Q: The target is Tail protein: MEGEGIMAIEQIPLRAVPAQTVQVTLAGQPVTLYLRQLGGRQYLSASWAGQVLCDTVLMVNRSAILRVPYTGFIGDIAVNDTQGDEAPDYTGWGSRWQLLFNSEA

The starting nanobody, numbered sequentially along its chain, is: EVQLVESGGRLVRTGGSLRLSCAASGFSISNYNMGWFRQAPGKEREVVAAISNSGGVLWHADFVKGRFTISRDNAKNTVYLQMNSLKPEDTAVYYCAALRPDTSFFDSYLYIYWGQGTQVTVSS

Predicted starting complex, target first:
């Protein structure tokens, strides 16, 4: 039974493409995510309520990306490599690599 | 027997509003991500909106952003699509569908339960 922390962690839907803008509502908070690949590496920019949560942050495995505890934004975002400990490549979004939202972060 | 039954589709004029409902039976939607799809004649079925099993993550396609809102009521085992500012381009059969939580919202082939659809027609 998966009763702990898993209920607070949900997958943010991504397409397996080199660049995308995703508009999602995370715990009632409308967020715009911009992902793009440069030199084999994925980068994230995020905004909420007209303010920048992060700008062109290198996406690495299992590391909180936003780290904005005093902005009023609830939660954080992290990559999960389901098959190892490697940084995401765009071809693996939604399969090998998941972008996860943790509302209790 | 697992069923998803959509309702609320009808003829409305441009600028009008509709609320679609999708009632599930034979399973609990609380264990599933849920999505709304639409299919116009001669076109491929396309995802309109999706909502995670707990309701913590919502997504809407760009072509409906600001106009449509997906929601769920797990206690009533029902998913809704509030459709505002309707346009003739929104004319289609709308389908409700269920997806396990660990898969992509975007790919219709990953959805395991489907409703029969409800027709929405938007006149000029």
């Amino acid at each position: 039974m998966e009763g702990e922390g898993i209920m607070a962690i949900e997958q943010i839907p991504l397409r397996a493409v080199p660049a995308q803008t995703v508009q999602v509502t995370l715990a009632g908070q409308p967020v715009t995510l911009y992902l793009r690949q440069l030199g084999g590496r994925q980068y994230l920019s995020a905004s909420w309520a007209g303010q920048v949560l992060c700008d062109t942050v290198l996406m690495v495995n299992r590391s909180a990306i936003l780290r904005v505890p005093y902005t009023g934004f609830i939660g954080d975002i992290a990559v999960n490599d389901t098959q190892g400990d490697e940084a995401p490549d765009y071809t693996g979004w939604g399969s090998r690599w998941q972008l996860l939202f943790n509302s209790e972060a | 027997e697992v069923q998803l039954v959509e309702s609320g589709g009808r003829l409305v004029r441009t600028g009008g509003s509709l609320r679609l409902s999708c009632a599930a039976s034979g399973f609990s939607i609380s264990n599933y991500n849920m999505g709304w799809f639409r299919q116009a004649p001669g076109k491929e079925r396309e995802v309109v909106a999706a909502i995670s099993n707990s309701g913590g993550v919502l997504w809407h396609a760009d072509f409906v952003k600001g106009r449509f809102t997906i929601s769920r009521d797990n206690a009533k085992n029902t998913v809704y699509l509030q459709m505002n500012s309707l346009k003739p381009e929104d004319t289609a059969v709308y389908y409700c569908a269920a997806l396990r939580p660990d898969t992509s919202f975007f790919d219709s082939y990953l959805y395991i339960y489907w409703g029969q659809g409800t027709q929405v027609t938007v006149s000029s």

A: Every structure and change in binding here is a prediction, not a measurement.

Q: The binder's Ser52, in CDR2, hydrogen-bonds to the target's Glu10. Is a design with lysine in place of Ser52 worse at binding than the starting baseline?

A: Yes, it is predicted to be worse, and no reliable pose emerges. Although lysine's charge complements glutamate, its long side chain probably cannot fit where the small hydroxyl makes its bond.

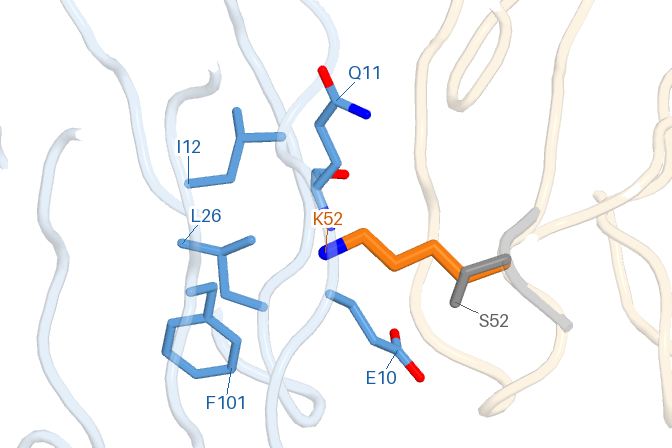
Lysine (orange) in place of the binder's Ser52 (gray) is overlaid on the earlier pose, with target residues including Glu10, Gln11 and Ile12 in blue. In every panel, a dashed line is a polar contact in that particular model; some don't hold up in repeat predictions, and the text doesn't count them.

Q: Pro101, in the binder's CDR3, only grazes the target's Gln11. Does tyrosine in place of Pro101 make the association less stable?

A: Yes, the computed association is less stable, and the binder's placement becomes uncertain. With so little direct contact to lose, the cost may come from removing a rigid ring that shapes the loop.

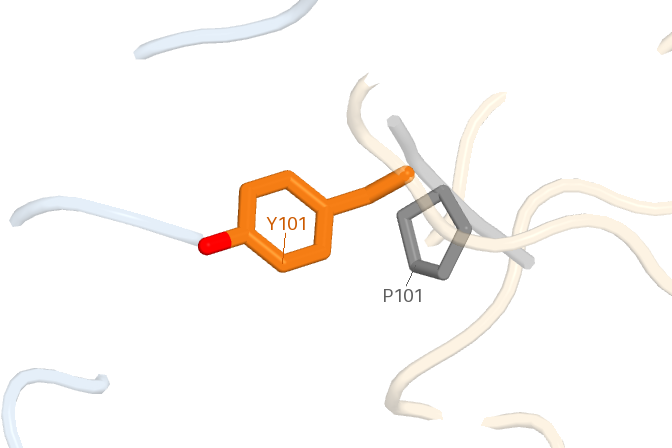
Tyrosine stands in place of the binder's Pro101, with no target residue near enough to draw.

Q: The binder's Phe106, also in CDR3, rests against the target's Pro13, Leu14 and Arg15. Is alanine in place of Phe106 better, worse or the same for binding?

A: Worse, by prediction, with no dependable pose. A methyl group probably cannot cover the surface that the aromatic ring buries.

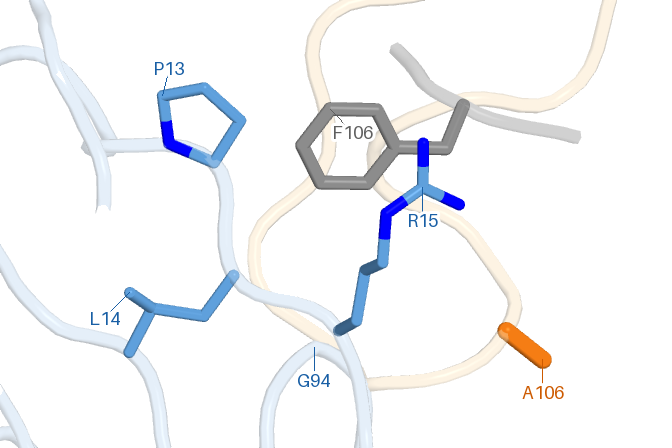
Alanine in place of the binder's Phe106 is overlaid on the earlier pose beside the target's Pro13, Leu14 and Arg15.

Q: Thr103, in the binder's CDR3, just brushes the target's Gln11. Is binding preserved, improved or reduced with glycine in place of Thr103?

A: Predicted binding is greatly improved, and this design becomes the baseline. The contacts do not explain it: glycine hardly meets Gln11 either, and the binder's Val57 loses a backbone hydrogen bond to the target's Glu10. Glycine may permit a loop shape that a side chain hinders.

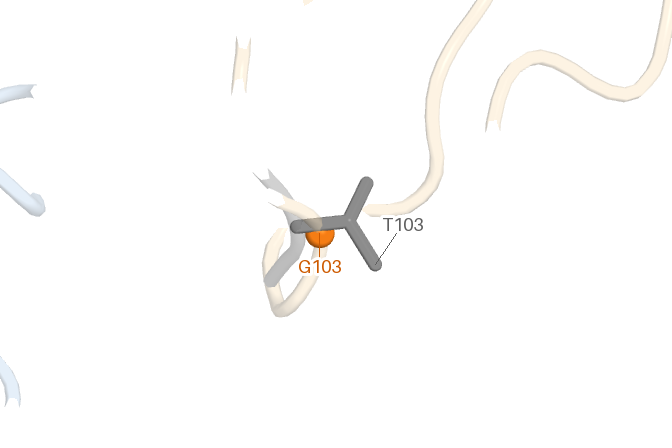
Glycine stands in place of the binder's Thr103, with no target residue close enough to show.

Q: The binder's Trp59, in CDR2, lies against the target's Pro13 and Val24. Tell me whether aspartate in place of Trp59 affects binding.

A: It seems to: modelled binding weakens sharply, and no convincing pose is found. Aspartate is small and charged, so it is probably a poor partner for the nonpolar patch that tryptophan covers.

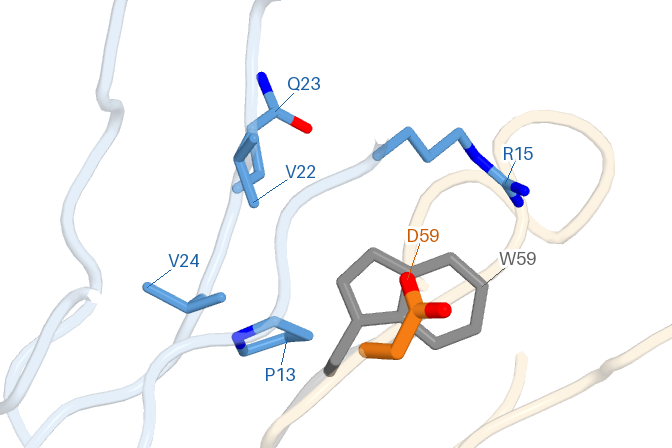
Aspartate in place of the binder's Trp59 is overlaid on the earlier pose near the target's Pro13, Gln23 and Val24.

Q: The baseline still has Phe106 against the target's Pro13, Leu14 and Arg15. Does a design with glycine in place of Phe106 bind worse?

A: Yes, it is predicted to be far worse, with no clear placement on the target. As with alanine, the missing ring is the likely cause, and glycine may also loosen this part of the loop.

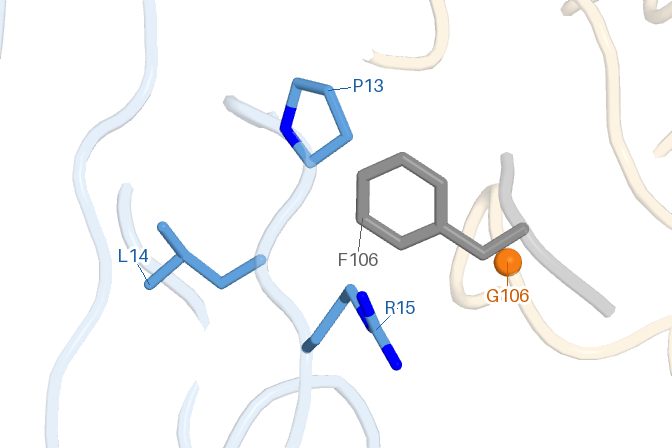
Glycine in place of the binder's Phe106 appears with the target's Pro13, Leu14 and Arg15.

Q: Leu58, in the binder's CDR2, shares a backbone-to-backbone hydrogen bond with Thr25 in a target strand. Does tyrosine in place of Leu58 destabilize the association?

A: Yes, the modelled association is much less stable. Tyrosine keeps that bond and leans on Thr25, but the binder's Ser54 and Gly56 lose backbone hydrogen bonds to the target's Glu10. The bulkier ring may nudge CDR2 out of position.

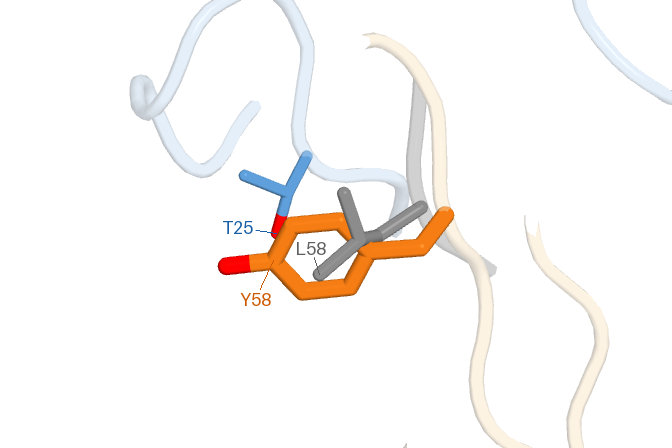
Tyrosine in place of the binder's Leu58 appears beside the target's Thr25.

Q: The binder's Ser104, in CDR3, has no consistent contact with the target. Is asparagine in place of Ser104 better, worse or the same as the baseline?

A: Far better in predicted binding, so it joins Gly103 in the baseline. Asparagine hydrogen-bonds to the backbone of the target's Leu14 and sits against its Gly94, while the binder's Asp102 gains a backbone hydrogen bond to the target's Gln11. The longer amide probably spans a gap that serine cannot.

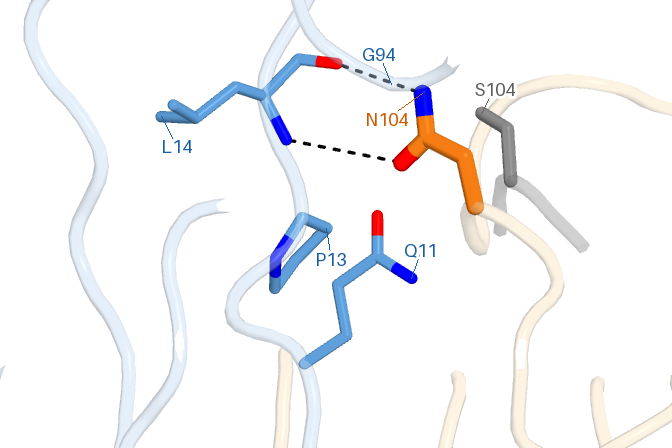
Asparagine in place of the binder's Ser104 appears among the target's Gln11, Pro13, Leu14 and Gly94.

Q: The binder's Gly103 makes only glancing contact with the target's Gln11. Is binding preserved, improved or reduced with tyrosine in place of Gly103?

A: Reduced, according to the prediction. The ring also merely skims Gln11, so the loop may give up glycine's freedom for nothing in return.

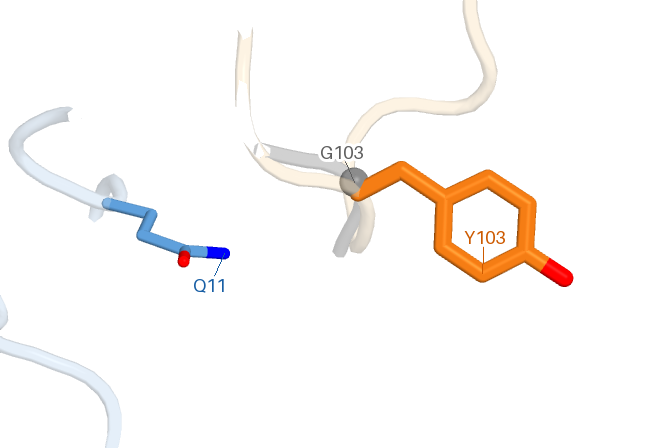
Tyrosine in place of the binder's Gly103 appears near the target's Gln11.

Q: Val57, in the binder's CDR2, nestles against the target's Leu26. Tell me whether alanine in place of Val57 affects binding.

A: It appears to: computed binding weakens greatly. Alanine only brushes the target's Glu10, Gln11, Thr25 and Leu26. The binder's Leu58 and Asn104 gain contacts, but its Ser54 and Gly56 lose backbone hydrogen bonds to Glu10, as does its Asp102 to Gln11. Valine's branched side chain probably fills space that keeps the loop seated.

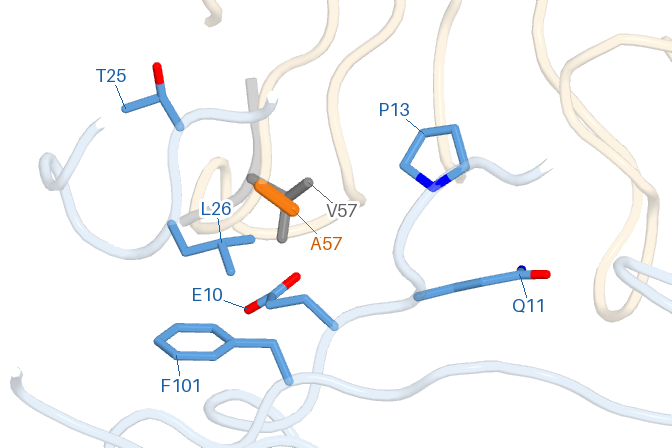
Alanine in place of the binder's Val57 appears with target residues including Glu10, Gln11, Thr25 and Leu26.

Q: Back at the binder's Gly103, which scarcely reaches the target's Gln11, is a design with leucine in its place worse than the baseline?

A: Yes, it is expected to bind far worse. Leucine's contact with Gln11 is just as marginal, so contacts do not explain the drop. Threonine, tyrosine and leucine all trail glycine, suggesting that backbone shape matters here.

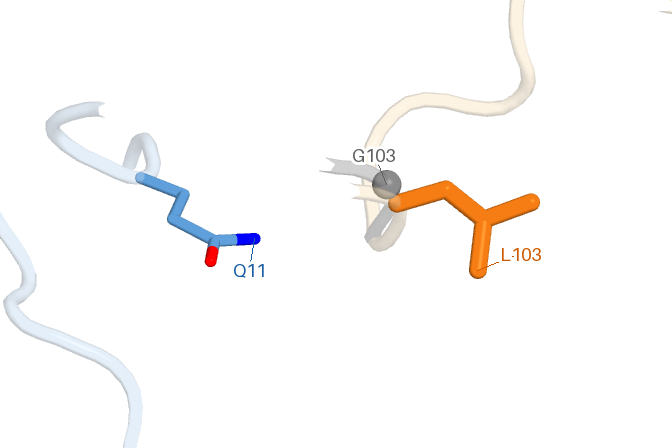
Leucine in place of the binder's Gly103 appears near the target's Gln11.

Q: The binder's Ser52 now both hydrogen-bonds to and rests against the target's Glu10. Does leucine in place of Ser52 make the association less stable?

A: Yes, predicted stability falls steeply. The binder adopts a different pose, with leucine against the target's Ile9 and Leu100. Like lysine, leucine is larger than serine and lacks its hydroxyl, which suggests that the original pose needs a small hydrogen-bond donor here.

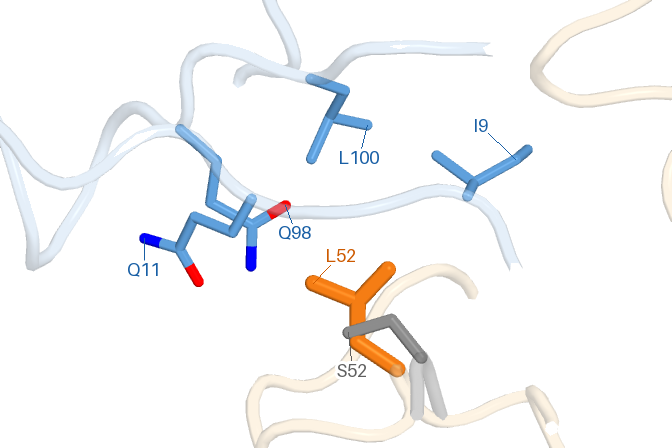
Leucine in place of the binder's Ser52 appears near the target's Ile9 and Leu100, with the old binder overlaid on the new pose.

Q: Gly56, in the binder's CDR2, makes backbone hydrogen bonds to the target's Glu10 and Ala27. Is alanine in place of Gly56 better, worse or the same?

A: About the same in predicted binding, so the baseline keeps glycine. The bond to Ala27 remains while the one to Glu10 goes. There seems to be room for a methyl group, but no benefit.

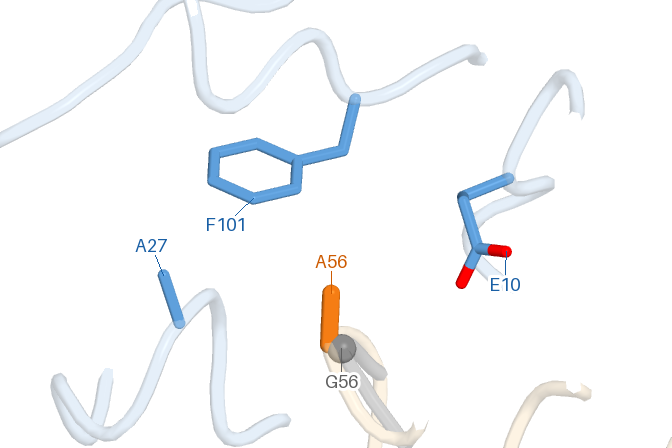
Alanine in place of the binder's Gly56 appears with the target's Glu10, Ala27 and Phe101.

Q: The binder's Ser54, in CDR2, hydrogen-bonds to the target's Glu10 through both side chain and backbone. Is binding preserved, improved or reduced with lysine in place of Ser54?

A: Modelled binding is improved, and the mutation enters the baseline. Lysine keeps the backbone bond and lies along the target's Met7 and Glu10. The binder's Gly55 gains a backbone hydrogen bond to Glu10, and its Val57 settles against the target's Glu10 and Gln11, though its Asp102 loses the bond to Gln11. Closer packing and a positive charge near glutamate may both help.

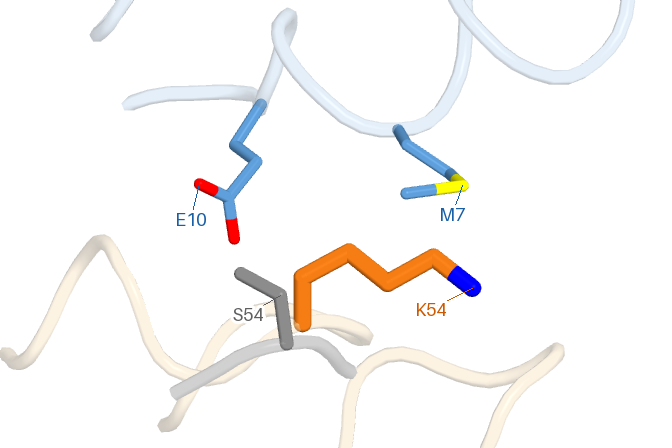
Lysine in place of the binder's Ser54 appears beside the target's Met7 and Glu10.

Q: The binder's neighboring Gly55 now has that backbone bond to the target's Glu10. Tell me whether arginine in place of Gly55 affects binding.

A: It seems to: predicted binding is much weaker, and the pose is unresolved. Positive charge alone is apparently not enough, and this turn may need glycine's small size or flexibility.

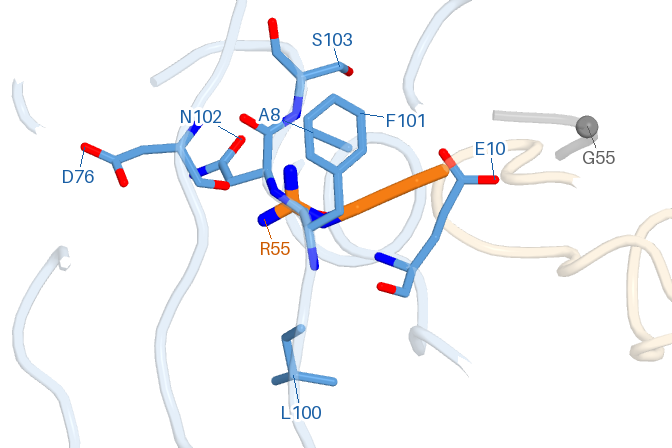
Arginine in place of the binder's Gly55 is overlaid on the earlier pose near target residues including Glu10, Asp76 and Phe101.

Q: The binder's Lys54 lies against the target's Met7 and Glu10, with a backbone bond to the latter. Is aspartate in place of Lys54 worse than the baseline?

A: Yes, computed binding is far worse, with no trustworthy pose. Aspartate probably repels Glu10, whereas serine can donate a hydrogen bond and lysine brings the opposite charge.

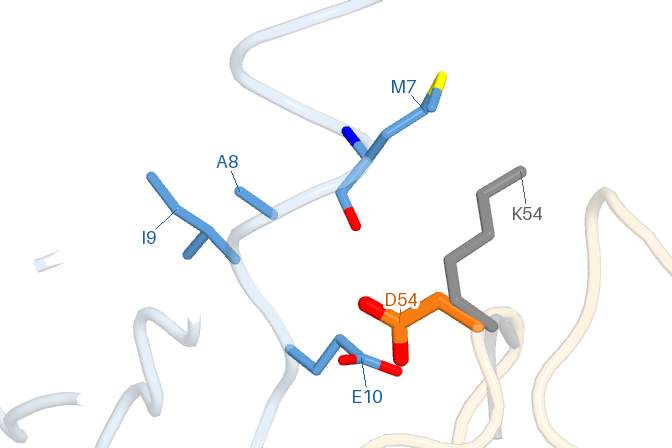
Aspartate in place of the binder's Lys54 is overlaid on the earlier pose beside the target's Met7, Ala8, Ile9 and Glu10.

Q: Which design is best overall?

A: The one with lysine in place of Ser54, glycine in place of Thr103 and asparagine in place of Ser104. It is predicted to bind far better than the start, with a confidently modelled interface: EVQLVESGGRLVRTGGSLRLSCAASGFSISNYNMGWFRQAPGKEREVVAAISNKGGVLWHADFVKGRFTISRDNAKNTVYLQMNSLKPEDTAVYYCAALRPDGNFFDSYLYIYWGQGTQVTVSS

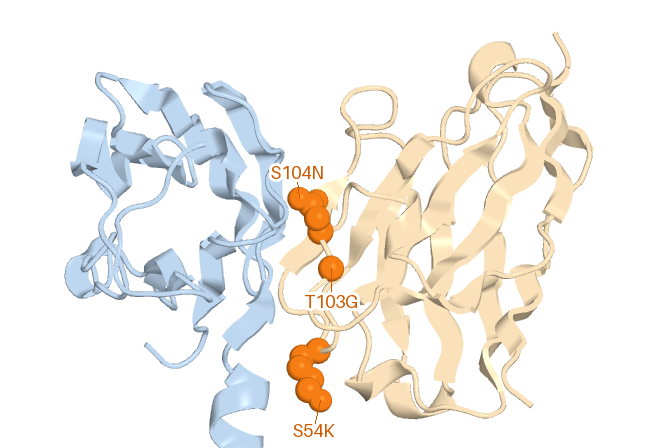
The final complex shows the target in pale blue and the binder in pale orange, with side chains that differ from the start as orange spheres.

Q: What does this target want from a binder?

A: The predictions favor a CDR2 that surrounds the target's Glu10, using the small hydroxyl of the binder's Ser52 and the backbones of its Lys54, Gly55 and Gly56. The binder's Val57 supplies branched nonpolar packing, its Gly56 and Leu58 pair backbones with the target's Ala27 and Thr25, and its framework Lys65 hydrogen-bonds to the target's Gln23.

They also favor aromatic rings around the target's Pro13, from the binder's Trp59, Phe106 and the untested Phe105. CDR3 does best with proline at 101, glycine at 103 and asparagine at 104, whose amide reaches the backbone of the target's Trp93 in the final model.

On the binder, the predictions argue against bulk at 52, 55 or 103, tyrosine at 58, negative charge at 54 or 59, and smaller side chains at 57 or 106.